# Mutating a nanobody against a RelE/ParE family toxin

The starting design is a 112-residue nanobody directed at a type II toxin-antitoxin system RelE/ParE family toxin from a Planctomycetaceae bacterium.

Target: MNVEFHHEATAEVRAAVAFYEAEQVGVGRDLWDEIQATLQRTELNPDGPERVRPKLHRASVRRFPYSVIYGIRGDALWVVAVAHHSRREGYWQSRV

Starting design: EVQLVESGGGLVQAGGSLRLSCVASGITISDDNMAWYRQPPGNERDWVATITDVNTFYADSVKGRFTVSRDNAKNTLYLQMNSLEPEDTATYYCWDTDNNIWGQGTLVTVSS

The predicted pose of the binder on its target:
């Protein structure tokens, strides 16, 4: 299964990784690794994580206060957002 | 039945303290990412704090005043709130992010 990112979700990952790397060298890479692990778990069980819309789910990122908002588009896992817990619920709705 | 039940809310004077509890039943929360949110009257639900297995995280507005913790033996999440301000008035909710369970909330009113 291919993983595809909405361009705003890519921007969110890049900003989050840069933020944590600036706090401490290597922690941005740890965040990236935890996001990748979340996507791998989600590919194995795409219907397990919380449904936030009929076709969208939310999966927790370990160690960090982030969630991955995703759906299935064709045979791809489509990442709509990588959302910090401080963001308003559903702020990503315009991306679908 | 799986439930999260918040308690410890009430009326308190500005500058005061409260400790909120969130007791889980039907699930074990010891390894879960858990969070506190609050909903001020007439407003959207705001993030307050997150606890993971290794770290805690806080909204800027509560940093230094609030402390999130948990007691795995009691299957309970806590929020210690110090130096309370009228702007902290809200219904406080706990959330198990891994199992997607929300509590029903506990009201905190901070009078000036």

Every structure, and every judgment of whether a mutation helps binding, is computed rather than measured. Numbering is sequential along each chain and follows no antibody scheme.

The binder's CDR2 lies against target Tyr20 and the Arg63 to Pro65 loop, while CDR1 hydrogen-bonds to the backbone of target Val61. CDR3 reaches target Glu50, Arg58 and Ser60. In the framework, Trp47 covers target His84 to Ser86, Tyr37 bonds to the His85 backbone, and Glu44 forms a salt bridge with Arg88.

## T52L

Binder Thr52, in CDR2, rests against target Arg63. The predicted effect of T52L on binding is strongly negative. The variant cannot be placed on the target with confidence, perhaps because leucine is too long for the site and lacks a hydroxyl.

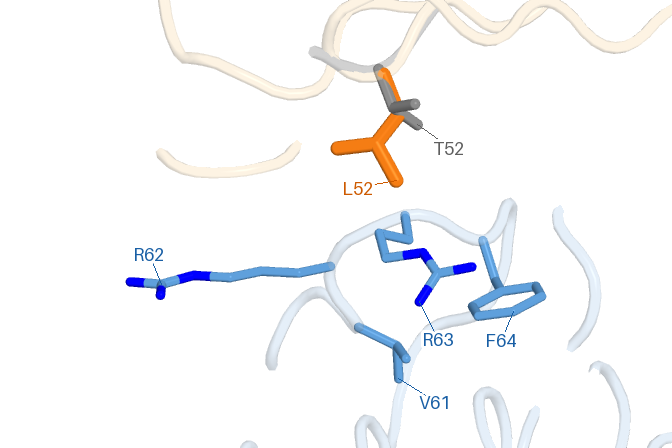
T52L laid onto the earlier pose beside target Val61 to Phe64, with the old side chain gray, the new one orange and target residues blue. Here and below, any dashes link polar atoms that lie close in one sampled model; only those that persist from model to model count as bonds in the text.

## F57I

Binder Phe57, also in CDR2, touches target Tyr20, Arg63, Phe64 and Pro65. With F57I, the binder is expected to engage far less tightly than the starting design. No reliable pose emerges. Isoleucine is hydrophobic too, but probably cannot replace a flat ring across this patch.

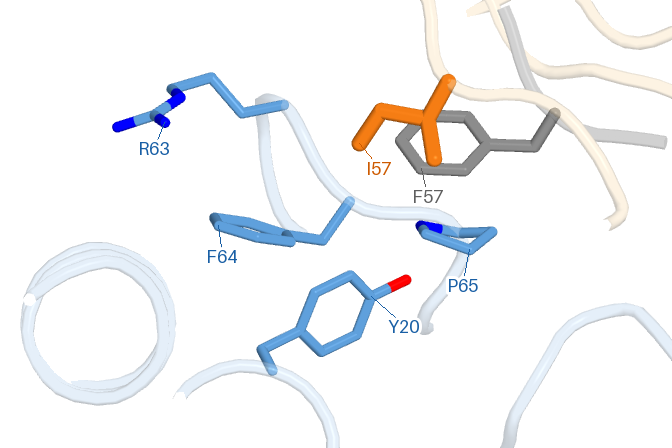
F57I with target Tyr20, Arg63, Phe64 and Pro65.

## N55S

Binder Asn55, in CDR2, has no lasting contact with the target. Against the starting design, N55S is computed to be better, and it is carried forward. Serine makes no steady contact either, although the backbone of binder Thr97 gains a hydrogen bond to target Arg58. The contacts leave the cause unclear.

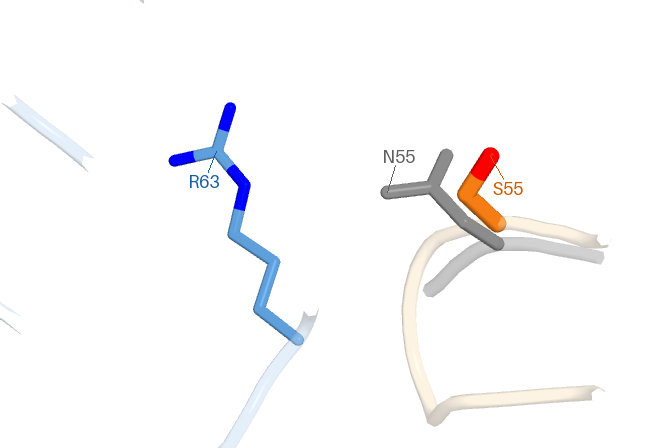
N55S near target Arg63.

## T52A

In the N55S design, binder Thr52 both lies against target Arg63 and hydrogen-bonds to its backbone. The modelled effect of T52A is a large loss of binding. Alanine still touches Arg63 but cannot make the bond. Binder Asn33 also loses its bond to the Phe64 backbone, Val54 its contact with Arg63, and Thr97 its bond to Arg58. Threonine may therefore help seat the whole binder.

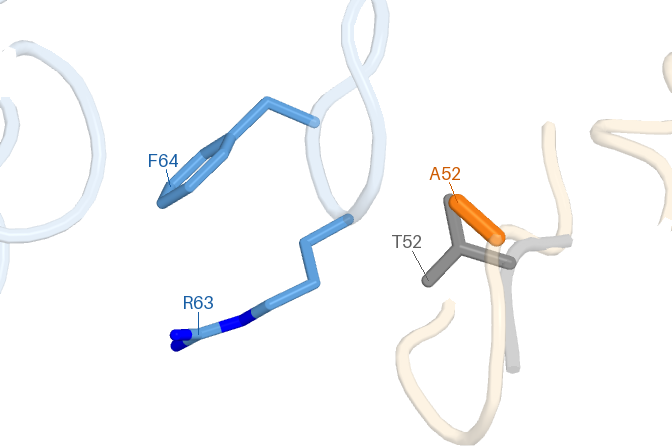
T52A with target Arg63 and Phe64.

## W95D

Binder Trp95, in CDR3, leans on target Arg58. The W95D variant is predicted to hold the target less tightly than the best design so far. Aspartate finds no stable partner despite the nearby positive charge, and is probably too short to replace the broad indole ring.

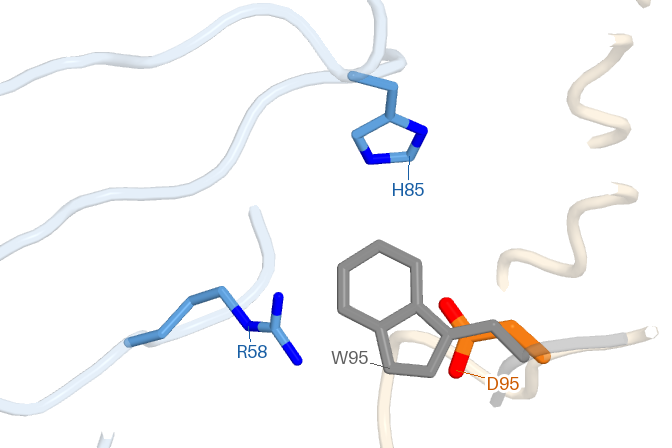
W95D with target Arg58 and His85.

## D98E

Binder Asp98, in CDR3, hydrogen-bonds to target Ser60. D98E is computed to improve on the best design so far, and it is kept alongside N55S. Glutamate retains the Ser60 bond, while the backbone bond from binder Thr97 to Arg58 disappears. The extra methylene may allow an easier reach, but no new contact accounts for the gain.

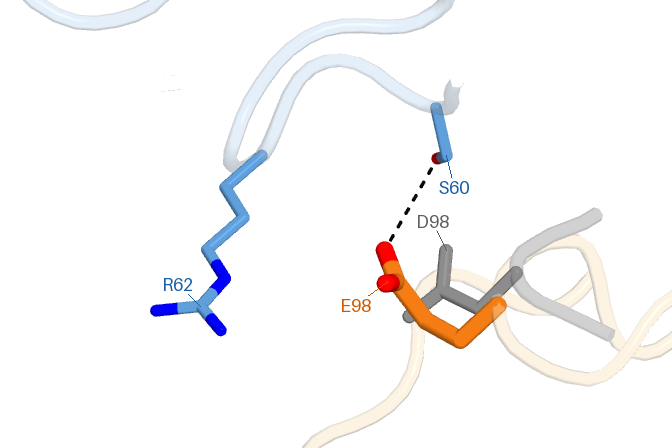
D98E with target Ser60 and Arg62.

## T97D

Binder Thr97, in CDR3, also hydrogen-bonds to target Ser60. The predicted effect of T97D is strongly positive, making N55S/T97D/D98E the best design so far. Aspartate gives up Ser60 for a salt bridge and a backbone hydrogen bond to target Arg58, and both touches and hydrogen-bonds to His85. Its carboxylate likely suits this spot because it can pair with arginine and histidine at once.

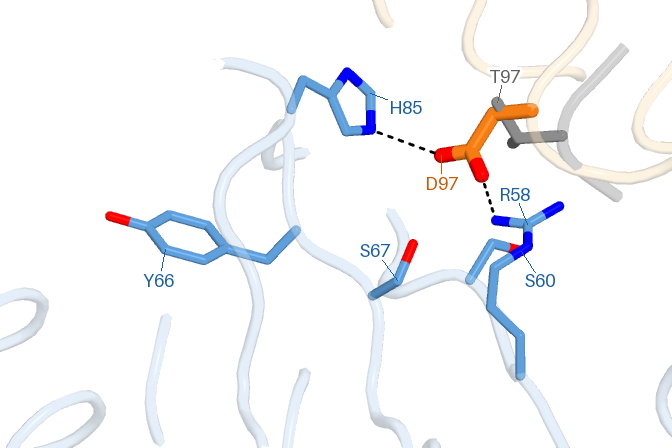
T97D with target Arg58, Ser60, Tyr66, Ser67 and His85.

## F57W

Binder Phe57 now contacts target Tyr20, Phe64 and Pro65. The binder bearing F57W is expected to engage less tightly than the best design so far. Tryptophan keeps those partners and adds Arg63, including a bond to its backbone. However, binder Asn33 loses its bond to the Phe64 backbone and Asp46 its salt bridge to Arg88, suggesting that the larger ring shifts the binder.

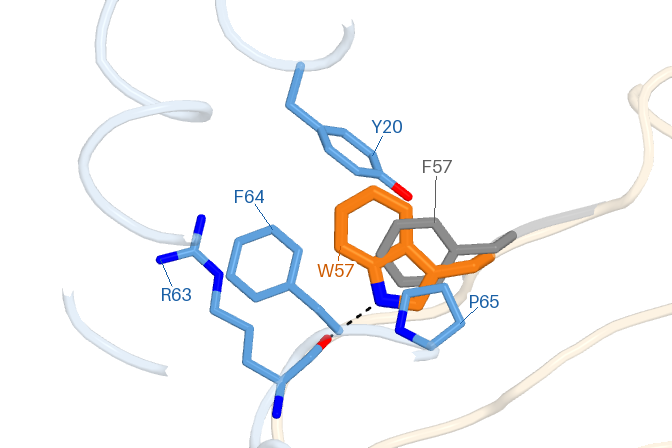
F57W with target Tyr20, Arg63, Phe64 and Pro65.

## T50Q

Binder Thr50, in CDR2, sits against target Pro65 and His85 and hydrogen-bonds to the latter. T50Q is computed to be far worse than the best design so far. Glutamine keeps the bond and the Pro65 contact but no longer nestles against His85. The framework also loses the Tyr37 bond to His85 and the links from Arg45 and Asp46 to target Arg88. The longer side chain may push this target loop away.

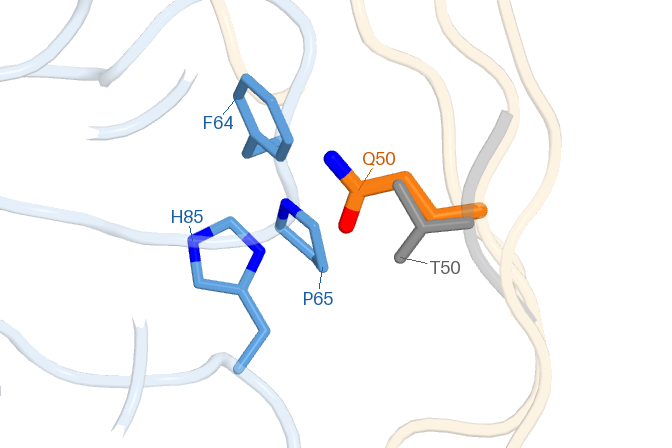
T50Q with target Phe64, Pro65 and His85.

## T50L

Leucine is tried in place of the same Thr50, between target Pro65 and His85. The modelled effect on binding is strongly negative, and no dependable pose is found. With polar and nonpolar replacements both faring badly, limited room is a plausible cause.

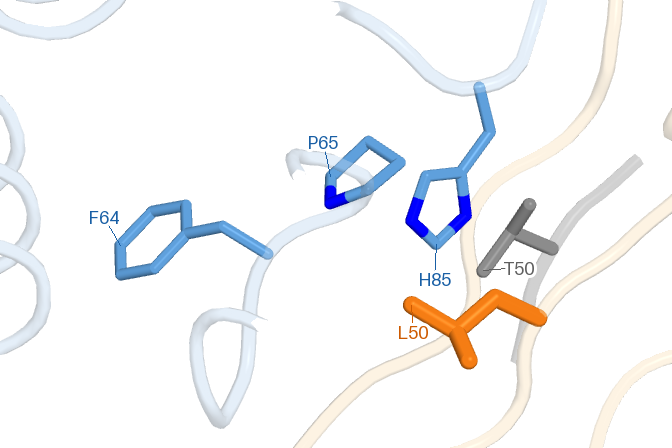
T50L with target Phe64, Pro65 and His85.

## N100H

Binder Asn100, in CDR3, touches and hydrogen-bonds to target Glu50. The N100H variant is predicted to bind less tightly than the best design so far. Histidine keeps both interactions and adds a bond to target Arg58, while binder Asp97 gains contact with Ser60. These additions do not explain the decline.

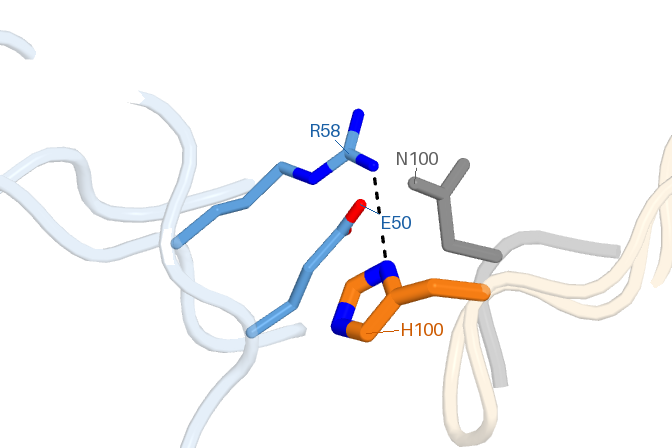
N100H with target Glu50 and Arg58.

## A35Y

Binder Ala35, in CDR1, only grazes target His85. A35Y is computed to be much worse than the best design so far. The complex has no convincing pose, probably because a tyrosine ring does not fit the gap beside His85.

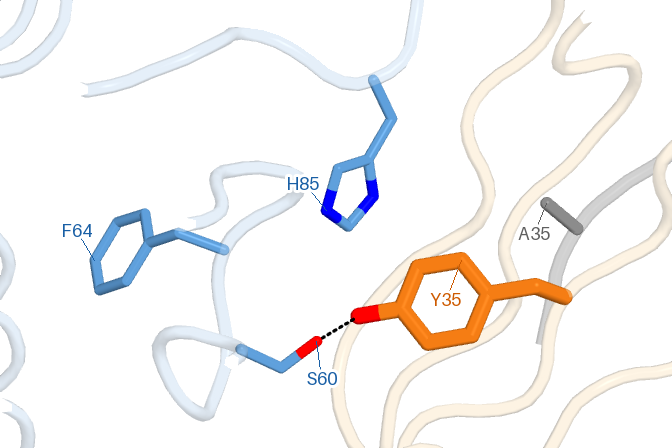
A35Y with target Ser60, Phe64 and His85.

## W95F

Binder Trp95 now lies against both target Arg58 and His85. The predicted effect of W95F is negative. Phenylalanine keeps only Arg58, and binder Tyr37 loses its bond to the His85 backbone, although Asn100 gains one to Arg58. The smaller ring seems unable to span both target residues.

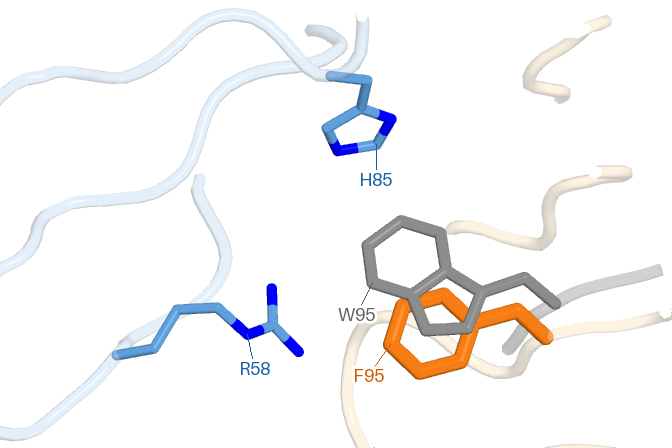
W95F with target Arg58 and His85.

## T52N

Binder Thr52 bonds to the backbone of target Arg63 and touches Arg63 and Phe64. With T52N, the binder is expected to engage far less tightly than the best design so far. Asparagine preserves both Arg63 interactions but loses Phe64. Taken with leucine and alanine, this suggests that threonine's compact, branched shape matters as well as its hydrogen bond.

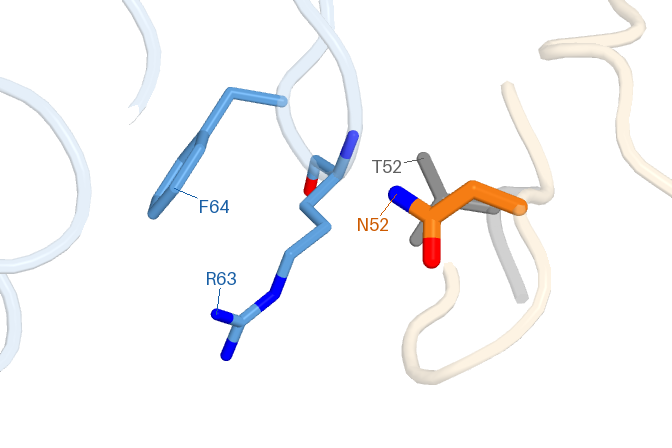
T52N with target Arg63 and Phe64.

## D97L

Binder Asp97 links target Arg58 and His85. D97L is computed to fall far below the best design so far, and its placement on the target is uncertain. Leucine has a similar outline but can form neither the salt bridge nor the side-chain hydrogen bond, which points to the carboxylate as the useful feature.

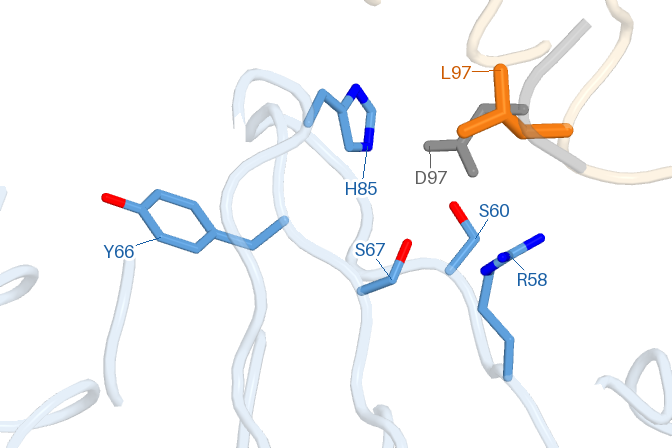
D97L with target Arg58, Ser60, Tyr66, Ser67 and His85.

## N99R

Binder Asn99, in CDR3, makes only glancing contact with target Glu50. The modelled effect of N99R is about neutral, and the mutation is not kept. Arginine likewise just brushes Glu50 and forms no salt bridge, so it probably faces mostly solvent.

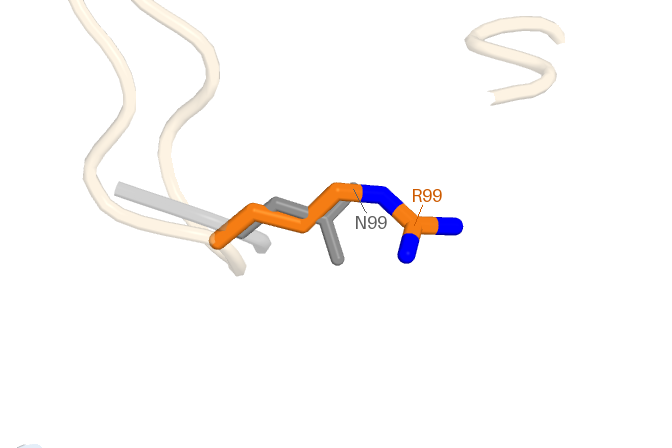
N99R, with no target residue close enough to be drawn.

## N100G

Glycine removes the side chain with which binder Asn100 touches and bonds to target Glu50. The variant is predicted to bind about as tightly as the best design so far, which stays unchanged. Only faint contacts with Glu50 and Arg58 remain at this position, and binder Asp97 gains contact with Ser60. The Glu50 bond thus appears dispensable.

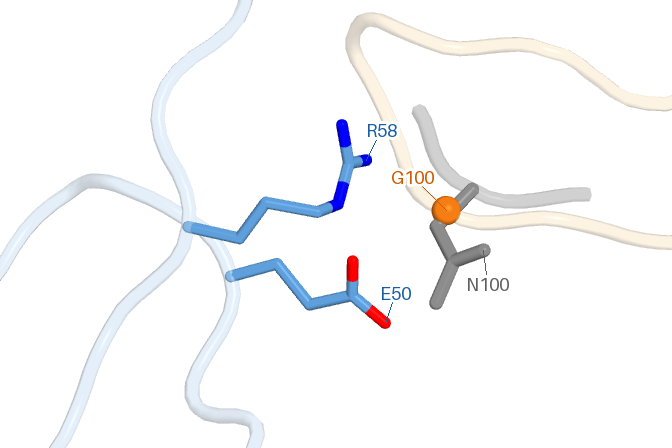
N100G with target Glu50 and Arg58.

## F57V

Valine replaces binder Phe57, which covers target Tyr20, Phe64 and Pro65. F57V is computed to be worse than the best design so far. Valine reaches only Pro65, supporting the idea that this patch needs a ring. The contacts do not show why isoleucine, tried in the starting design, costs more.

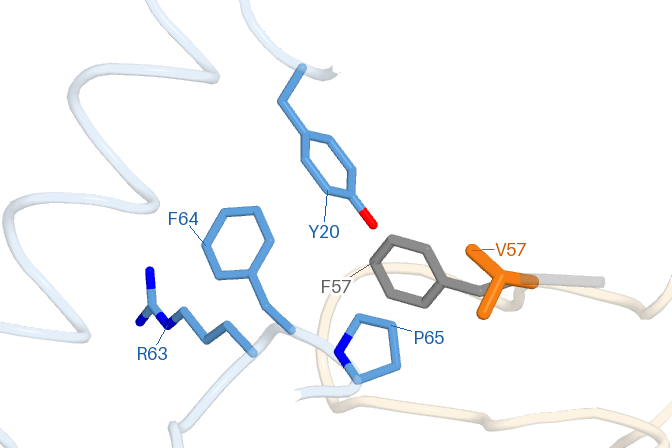
F57V with target Tyr20, Arg63, Phe64 and Pro65.

## The resulting design

The best design overall is N55S/T97D/D98E. It is predicted to bind far better than the start, with a confidently modelled interface.

Final design: EVQLVESGGGLVQAGGSLRLSCVASGITISDDNMAWYRQPPGNERDWVATITDVSTFYADSVKGRFTVSRDNAKNTLYLQMNSLEPEDTATYYCWDDENNIWGQGTLVTVSS

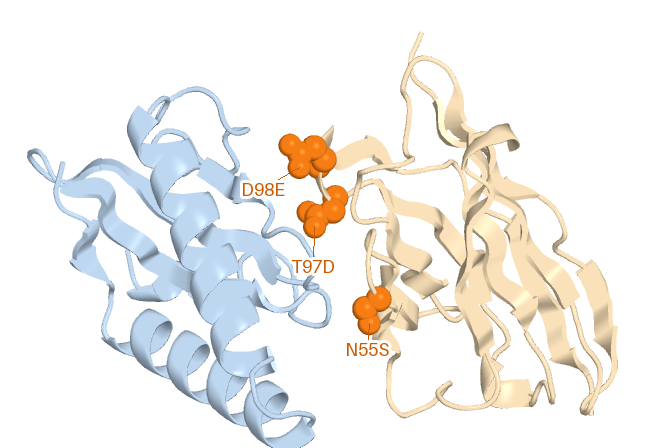
The final complex, with the target pale blue, the binder pale orange and the side chains changed from the start as orange spheres.

## What this target wants from a binder

The predictions favor engaging target Arg58 and His85 together, through an aspartate at binder position 97 and a tryptophan at 95. They favor threonine at binder position 50, against Pro65 and His85, and at 52, against Arg63 and Phe64. Phenylalanine at 57 suits the Tyr20, Phe64 and Pro65 patch better than the larger or aliphatic residues tried.

Glutamate at binder position 98 and serine at 55 are also preferred, for less evident reasons. Position 99 tolerates arginine, and 100 tolerates glycine but does worse with histidine.

The models argue against bulk at binder positions 35 and 50, replacing Thr52, shrinking Trp95 and putting a hydrophobic residue at 97. Extra contacts alone are a poor guide, and the framework's links to target His85 and Arg88 appear worth protecting, since several disfavored variants lose one or more of them.